# Fitting a minibinder to CDP-paratose 2-epimerase

The surface covered here is a largely hydrophobic patch where a helical stretch lies beside strands and loops. It belongs to CDP-paratose 2-epimerase from Verrucomicrobiota, possibly just one domain of it, and the binder is a 63-residue miniprotein. All structures and binding changes come from computer prediction, not from measurement.

Target sequence: MHHLKQSQTLPVDRKVLWEFISVPQNLNKITPPDMAFEIIGEPPEKTYAGLLLEYRVKVPLLGWSTWLTEIKYVEEGVSFMDEQRVGPYKLWLHTHKLEDINGGTRMTDDIRYLVPFGPIGLLANAVFVGRTLRRIFDYRRVKMEEIFGKAK

Starting binder: SEEEAQREFLDLLNKNLGLDWTLEDFLENFDKHETIWYGFFVKYGEEDGSFEDFVKFFKKYLQ

Predicted starting complex, target first:
């Protein structure tokens, strides 16, 4: 079981930040372009508990891959979790949490995941899966700062 | 340690692909082709594939 946890502080009110992250279509705005995906169908304007989001991702040489995510444990303005129901991981639990702080909001991404391939998956995570995930979330950090500003 | 895990993965990769890569060789290839490495992981993870199946596709790709 792997754990990736990352926090950043943004100089905006918690409600402003919530209105951005709770809209499923905004995810691509903070995703690396070479890893962009398509939401299948018409997603709602805001997330809610029990929402199922289906994405497709272009895989080089292999066509499209489909991911299905369920949104769970929604606390309006505060937190939600997305869970992979269908996709490449054996387990994927991603909690988004917002906390008021002086001068802004602290946004936390807390991800617990299990890589396929059994014991060999642990080794693959050490060399590329974990590195790619860190790149994705480092990109997200930078884009969020570009959109909302850098906290002091 | 992460360094030990990287070495073990590299040894396994070299053995299965018939390569003689150093860690630097692998990381250079990974940096140039990250979306291909990760894309295959996505595809073969989705299909509940084995590591052996994963390696077979890389053999085709690395030609």
């Amino acid at each position: 079981m792997h754990h990736l946890k990352q926090s950043q502080t943004l100089p905006v009110d918690r409600k402003v930040l919530w209105e951005f992250i709770s809209v499923p279509q905004n995810l691509n705005k903070i995703t690396p372009p070479d890893m962009a995906f398509e939401i299948i169908g018409e997603p709602p304007e805001k997330t809610y508990a029990g929402l199922l989001l289906e994405y497709r991702v272009k895989v080089p040489l292999l066509g499209w891959s489909t991911w299905l995510t369920e949104i769970k444990y929604v606390e309006e303005g505060v937190s939600f979790m997305d869970e992979q129901r269908v996709g490449p991981y054996k387990l994927w639990l991603h909690t988004h949490k917002l906390e008021d702080i002086n001068g802004g909001t602290r946004m936390t991404d807390d991800i617990r995941y299990l890589v396929p391939f059994g014991p060999i998956g642990l080794l693959a995570n050490a060399v590329f899966v974990g590195r790619t995930l860190r790149r994705i979330f480092d990109y997200r950090r930078v884009k969020m700062e570009e959109i909302f500003g850098k906290a002091k | 340690s992460e360094e030990e895990a990287q070495r073990e993965f590299l040894d396994l990769l070299n053995k299965n692909l018939g390569l003689d890569w150093t860690l630097e060789d692998f990381l250079e290839n990974f940096d140039k082709h990250e979306t291909i490495w990760y894309g295959f992981f996505v595809k073969y993870g989705e299909e509940d594939g084995s590591f052996e199946d994963f390696v077979k596709f890389f053999k085709k790709y690395l030609q």

Each trial makes replacements in the binder and is compared with the parent, the best design so far.

## The binder's three helices

Trial 1. The starting parent has no reliable placement on the target, so Y38 (helix 2) and F54 (helix 3) have no known partners. Which way does Y38R+F54S push binding?

Prediction: Downward. Both aromatics become polar, perhaps costing hydrophobic surface, but the placement remains uncertain.

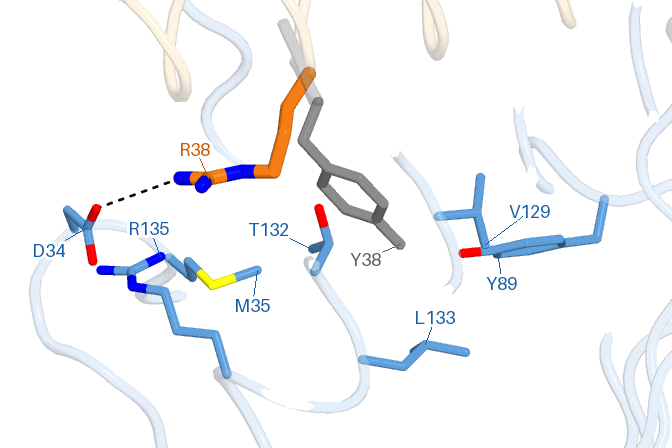
Y38R near target Y89, V129 and T132, with the old side chain gray, the new one orange and target residues blue. Dashes in these pictures mark polar contacts in a single prediction; the text goes by what most predictions agree on, which may be fewer bonds.

Trial 2. Binder D31 and K43, in helix 2, also lack known partners. What verdict describes D31A+K43E's effect on binding?

Prediction: Decline. One charge is removed and another reversed, with no trustworthy contacts to explain the result.

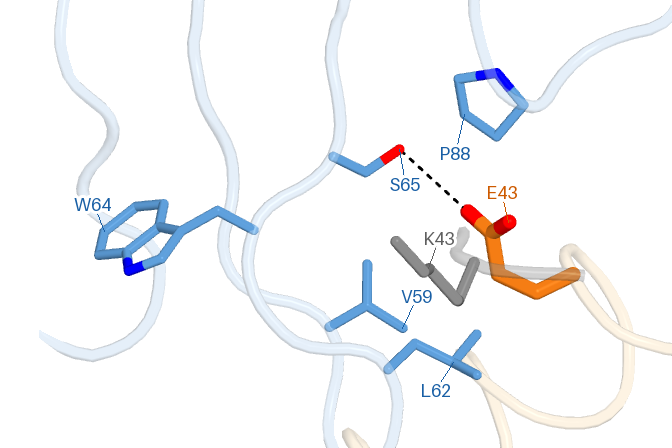
K43E near target V59, L62 and W64.

Trial 3. Would I regret ordering E8Q+F41M, which alters unplaced residues in helices 1 and 2?

Prediction: Not really; binding is about unchanged. These mild replacements leave the position unresolved.

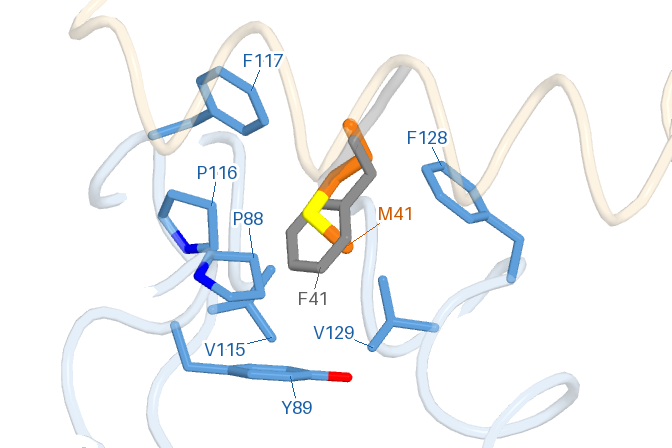
F41M near target P88, Y89 and F117.

Trial 4. With binder E8 and Y38 still unplaced, does E8K+Y38N enhance modelled affinity?

Prediction: No, it is comparable. Reversing a charge and removing a ring yield no dependable contacts.

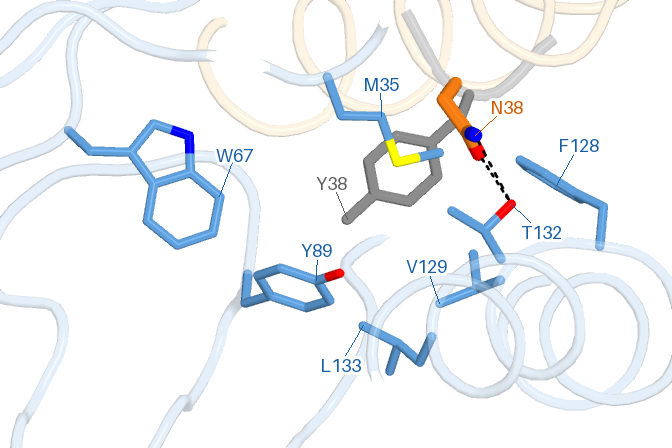
Y38N near target W67, Y89 and T132.

Trial 5. How does K43R+G45L, at two helix 2 positions without known partners, affect binding?

Prediction: Unfavourably. Both side chains grow, but the uncertain structure cannot show whether crowding is responsible.

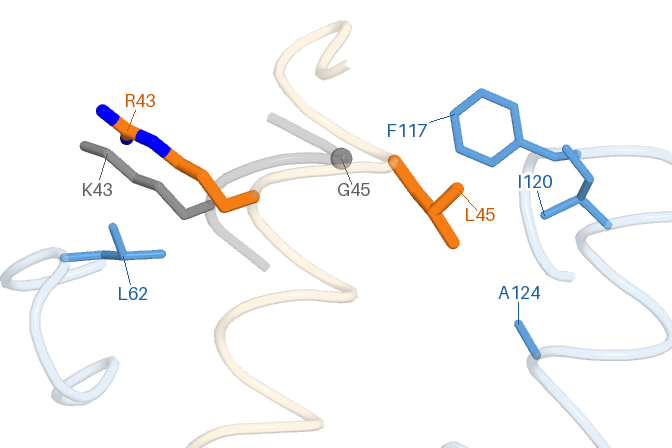
G45L and K43R near target L62, F117 and I120, with the old binder laid onto the new pose.

Trial 6. Binder E8 and F30 have no established contacts. Where does E8Y+F30L send binding?

Prediction: Nowhere much. The binder remains unplaced, and the starting design is still the parent.

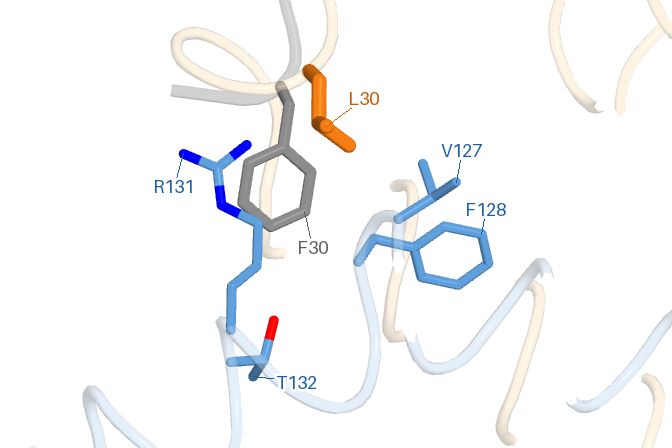
F30L near target V127, F128 and R131.

Trial 7. What does A5P+E8K, at two unplaced helix 1 positions, do to binding?

Prediction: Improvement, and a large one. The binder now docks convincingly, with P5 against target N125 and K8 making no lasting contact. Proline may reshape the start of the helix, though its effect is not isolated. This becomes the parent.

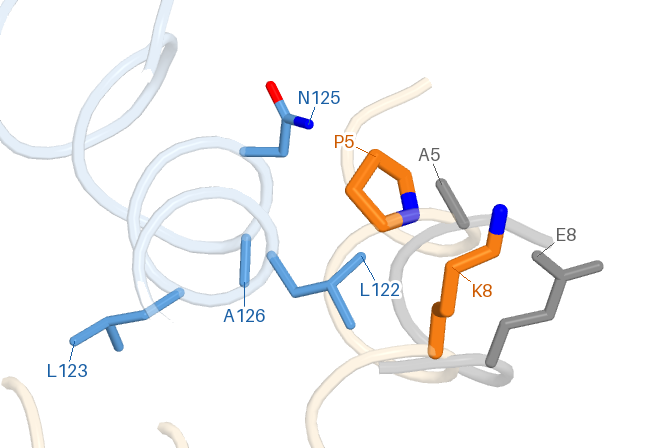
A5P and E8K near target L122, L123, N125 and A126.

## Around target F128 and P88

Trial 8. Binder F30 touches target V127, F128 and R131, while F41 lies against target P88, Y89, P116, I120, A124 and F128. Would I regret ordering F30Y+F41M?

Prediction: Probably; binding gets much worse. Y30 hydrogen-bonds to target T132 and the F128 backbone, and M41 meets target P116, F117, F128 and V129. The binder shifts and loses its E2 salt bridge to target R134. The new hydrogen bonds apparently cannot compensate for the rearrangement.

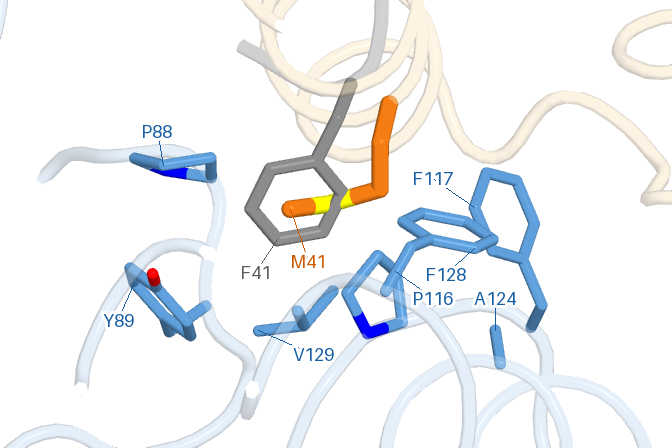
F41M near target P116, F117, F128 and V129.

Trial 9. Binder W21, in a loop, has no stable partner, and F41 has the broad contacts just described. Does W21Y+F41M enhance modelled affinity?

Prediction: Yes. Y21 stays clear of the target, while M41 settles against target P88, Y89 and V115. The binder shifts again, bringing K8 to target L123 and F9 to target F128. Flexible methionine may suit this seating, but its value seems to depend on the accompanying replacement. Both carry forward.

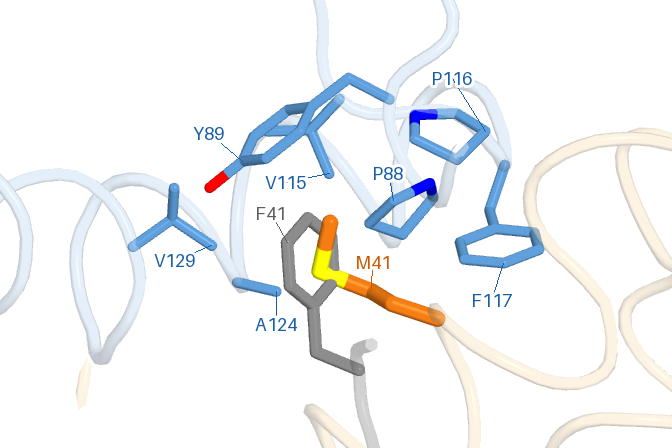
F41M near target P88, Y89 and V115.

## The target's helical face and flanking loops

Trial 10. In helix 1, binder P5 touches target A126, and F9 covers target L123, V127 and F128. How does P5Y+F9I affect binding?

Prediction: Very unfavourably. Y5 adds target L123 and I9 keeps the same partners, so contacts alone do not explain it. Proline's rigidity or phenylalanine's broad face may be missed.

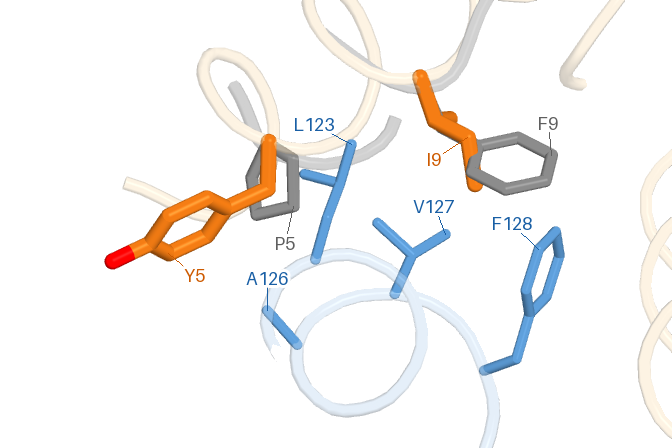
F9I and P5Y near target L123, A126, V127 and F128.

Trial 11. In helix 2, binder T35 rests on target P60 and L61, and Y44 on target F117. Which way does T35V+Y44R push binding?

Prediction: Sharply downward. V35 keeps only target P60, and R44 still meets target F117. Binder V42 leaves target V59 and L62, and the salt bridge from binder D48 to target K90 disappears. Arginine may be a poor substitute for a ring on this hydrophobic surface.

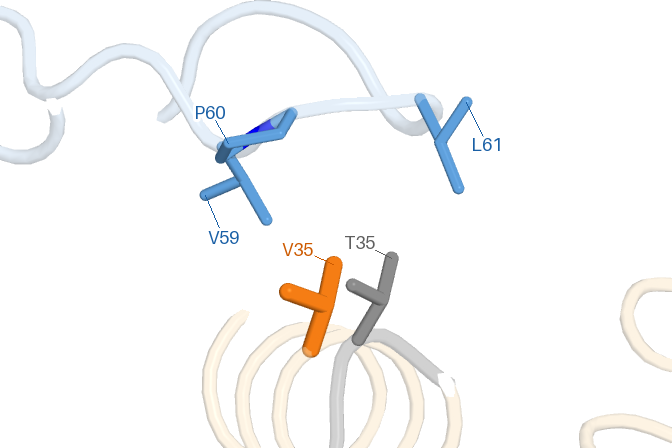
T35V near target V59, P60 and L61.

Trial 12. Binder W37 spans target F117, I120, A124 and F128, and F40 also touches target F117. What word sums up W37L+F40M's effect on binding?

Prediction: Decline, a steep one. The binder no longer docks reliably. Smaller aliphatic side chains probably cannot fill the space these two rings occupy.

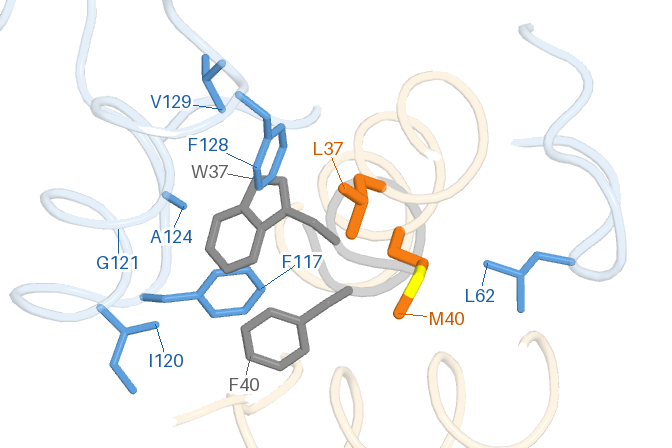
W37L and F40M near target F117, I120, A124 and F128.

Trial 13. Binder K8 touches target L123, while E34 lies against target F128 and hydrogen-bonds to target T132. Would I regret ordering K8L+E34F?

Prediction: Probably; binding gets worse. Both keep their neighbours, but F34 cannot make the hydrogen bond. Binder D31 also approaches the like-charged target D34. These polar costs may outweigh the added hydrophobic surface.

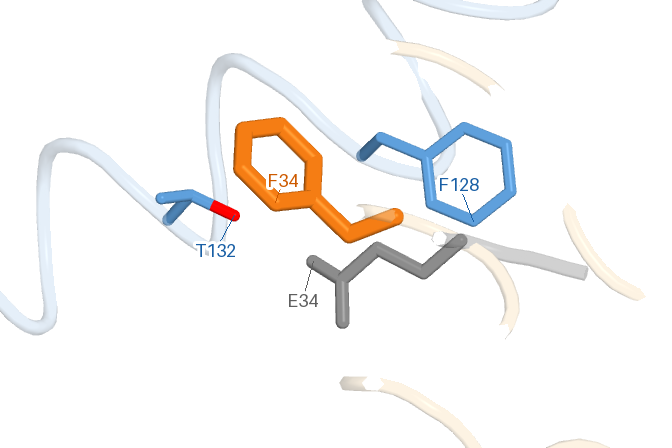
E34F near target F128 and T132.

Trial 14. Binder E2 forms a salt bridge with target R131, and F40 leans on target F117. Does E2D+F40I enhance modelled affinity?

Prediction: No, it is diminished. D2 loses the bridge, plausibly because it is shorter. I40 still touches target F117, but binder Y44 no longer does. The parent stays.

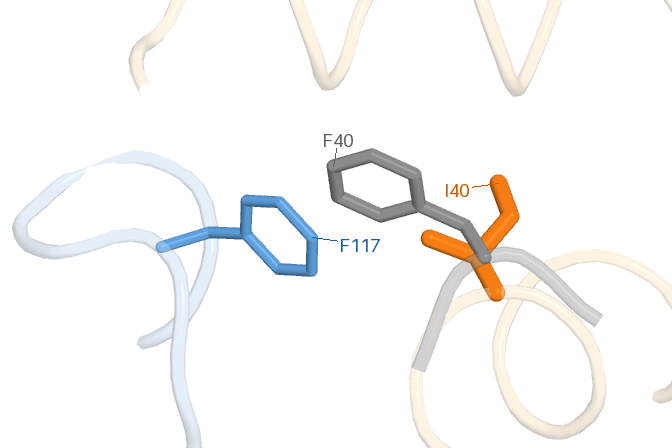
F40I beside target F117.

## Between the target's helix and strands

Trial 15. In helix 2, binder L23 has no steady partner, and Y38 touches and hydrogen-bonds to target T132. How does L23Y+Y38F affect binding?

Prediction: Favourably. Neither new residue holds a consistent target contact, so the structure offers little explanation. Removing a hydroxyl might ease burial near a hydrophobic surface. This becomes the parent.

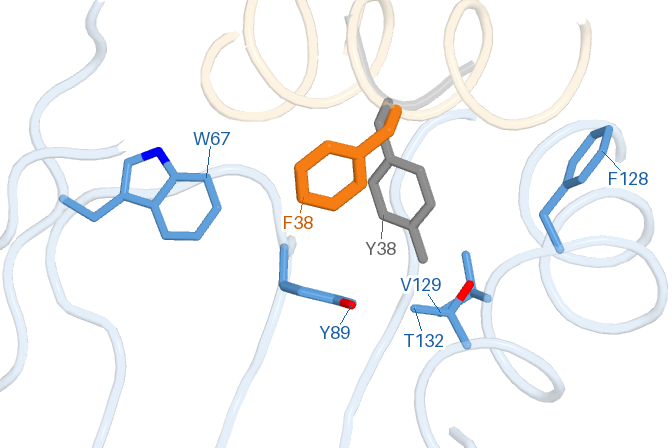
Y38F near target W67, Y89, V129 and T132.

Trial 16. Binder F30 contacts target V127, F128 and R131, and V42 contacts target V59 and L62. Where does F30Y+V42Y send binding?

Prediction: Upward. Y30 hydrogen-bonds to the target V127 backbone, and Y42 reaches target V57, V59, S65 and P88. The larger ring probably fills space over the strands. F30Y also appears in trial 8's loss, so any benefit seems to depend on context. Both carry forward.

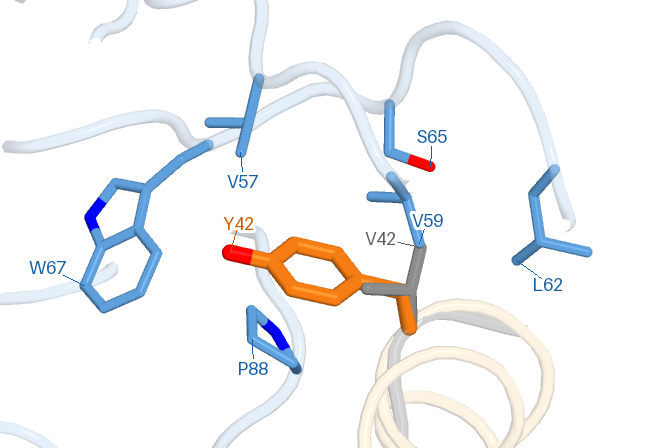
V42Y near target V57, V59, S65 and P88.

Trial 17. Binder F9 covers target L123, V127 and F128, and Y30 bonds to the target V127 backbone. What does F9Y+Y30F do to binding?

Prediction: Decline. Both rings keep their neighbours, but F30 loses the hydrogen bond. That loss, or Y9's hydroxyl among hydrophobic residues, could be responsible.

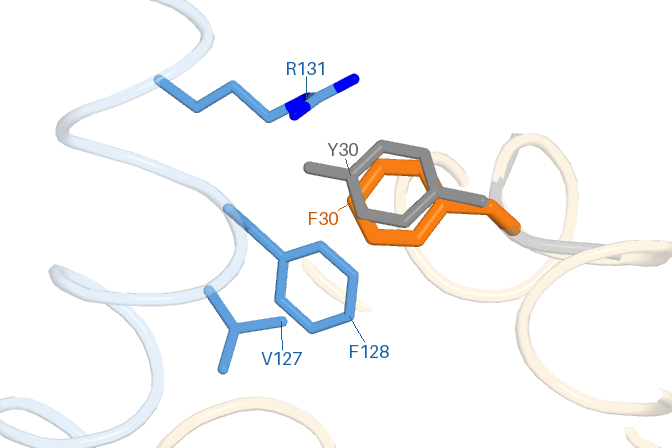
Y30F near target V127, F128 and R131.

Trial 18. Binder M41 sits against target P88, Y89 and V115, and F54, in helix 3, against target I120. Would I regret ordering M41Q+F54G?

Prediction: Probably; binding gets far worse. The binder loses its dependable placement. Glutamine brings polarity to a hydrophobic site, and glycine removes a ring and may loosen the helix.

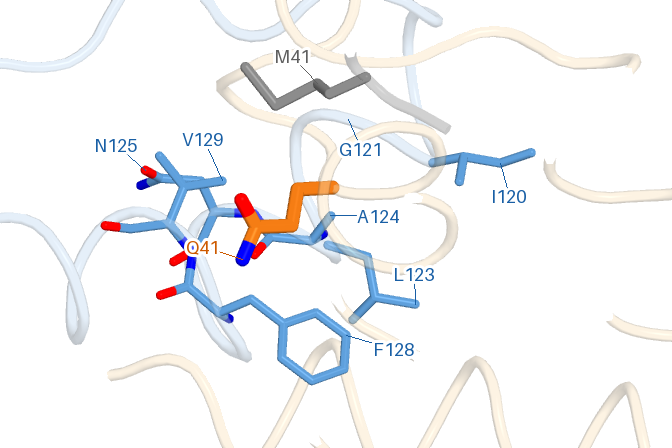
M41Q near target I120, A124 and F128, with the variant laid onto the earlier design's pose.

Trial 19. Binder F9 lies on target L123, V127 and F128, while E46 only grazes target V86 and G87. Does F9Y+E46F enhance modelled affinity?

Prediction: No, it is diminished. Y9 keeps its partners and F46 meets target V86. Both variants containing F9Y fall behind, suggesting an unwelcome hydroxyl, though neither tests it alone.

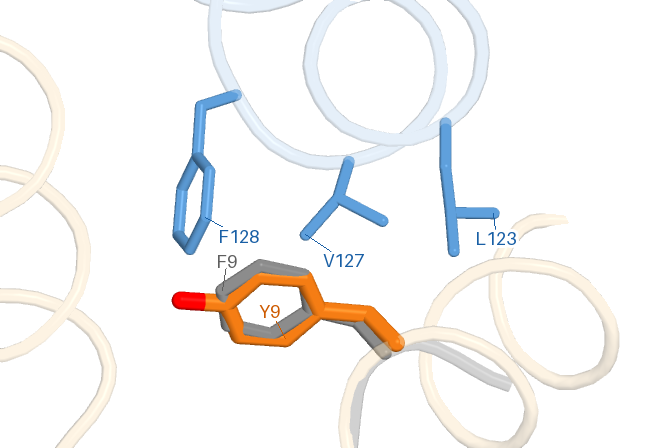
F9Y near target L123, V127 and F128.

## The whole interface

The best design is that of trial 16, carrying A5P+E8K+W21Y+L23Y+F30Y+Y38F+F41M+V42Y. It is predicted to bind far better than the start, with a confidently modelled interface.

Final binder: SEEEPQRKFLDLLNKNLGLDYTYEDFLENYDKHETIWFGFMYKYGEEDGSFEDFVKFFKKYLQ

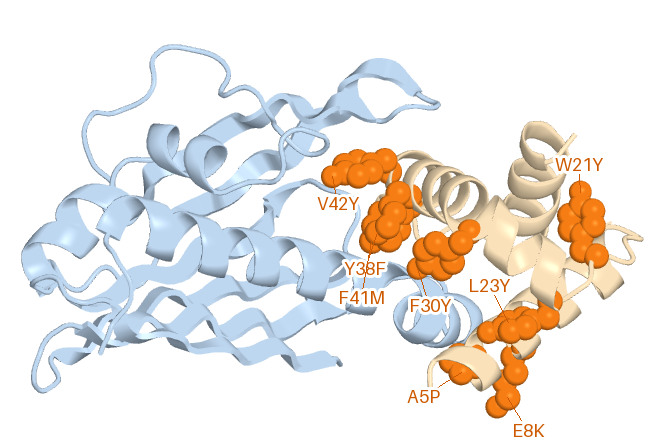
The final complex, with the target pale blue, the binder pale orange and side chains that differ from the start as orange spheres.

What does this target want from a binder? The predictions favor broad hydrophobic coverage, mostly from helix 2. Binder W37, F40 and Y44 surround target F117, while F9, F26, Y30 and W37 gather on target F128. Binder F38 meets target V129 and T132, M41 supplies a flexible nonpolar chain near target P88 and Y89, and Y42 spreads a ring over the strands. In helix 3, F51 and F54 cover target I120, and in helix 1 proline is favored at position 5.

The favored designs also keep specific polar links: binder E2 to target R131, D48 to target K90, E34 to target T132, and Y30 to the target V127 backbone. The predictions discourage shrinking the central aromatics, putting polar groups at binder positions 9 and 41, and trading these links for shorter or greasier side chains. Because every replacement comes paired with another, these preferences for single positions remain inferences.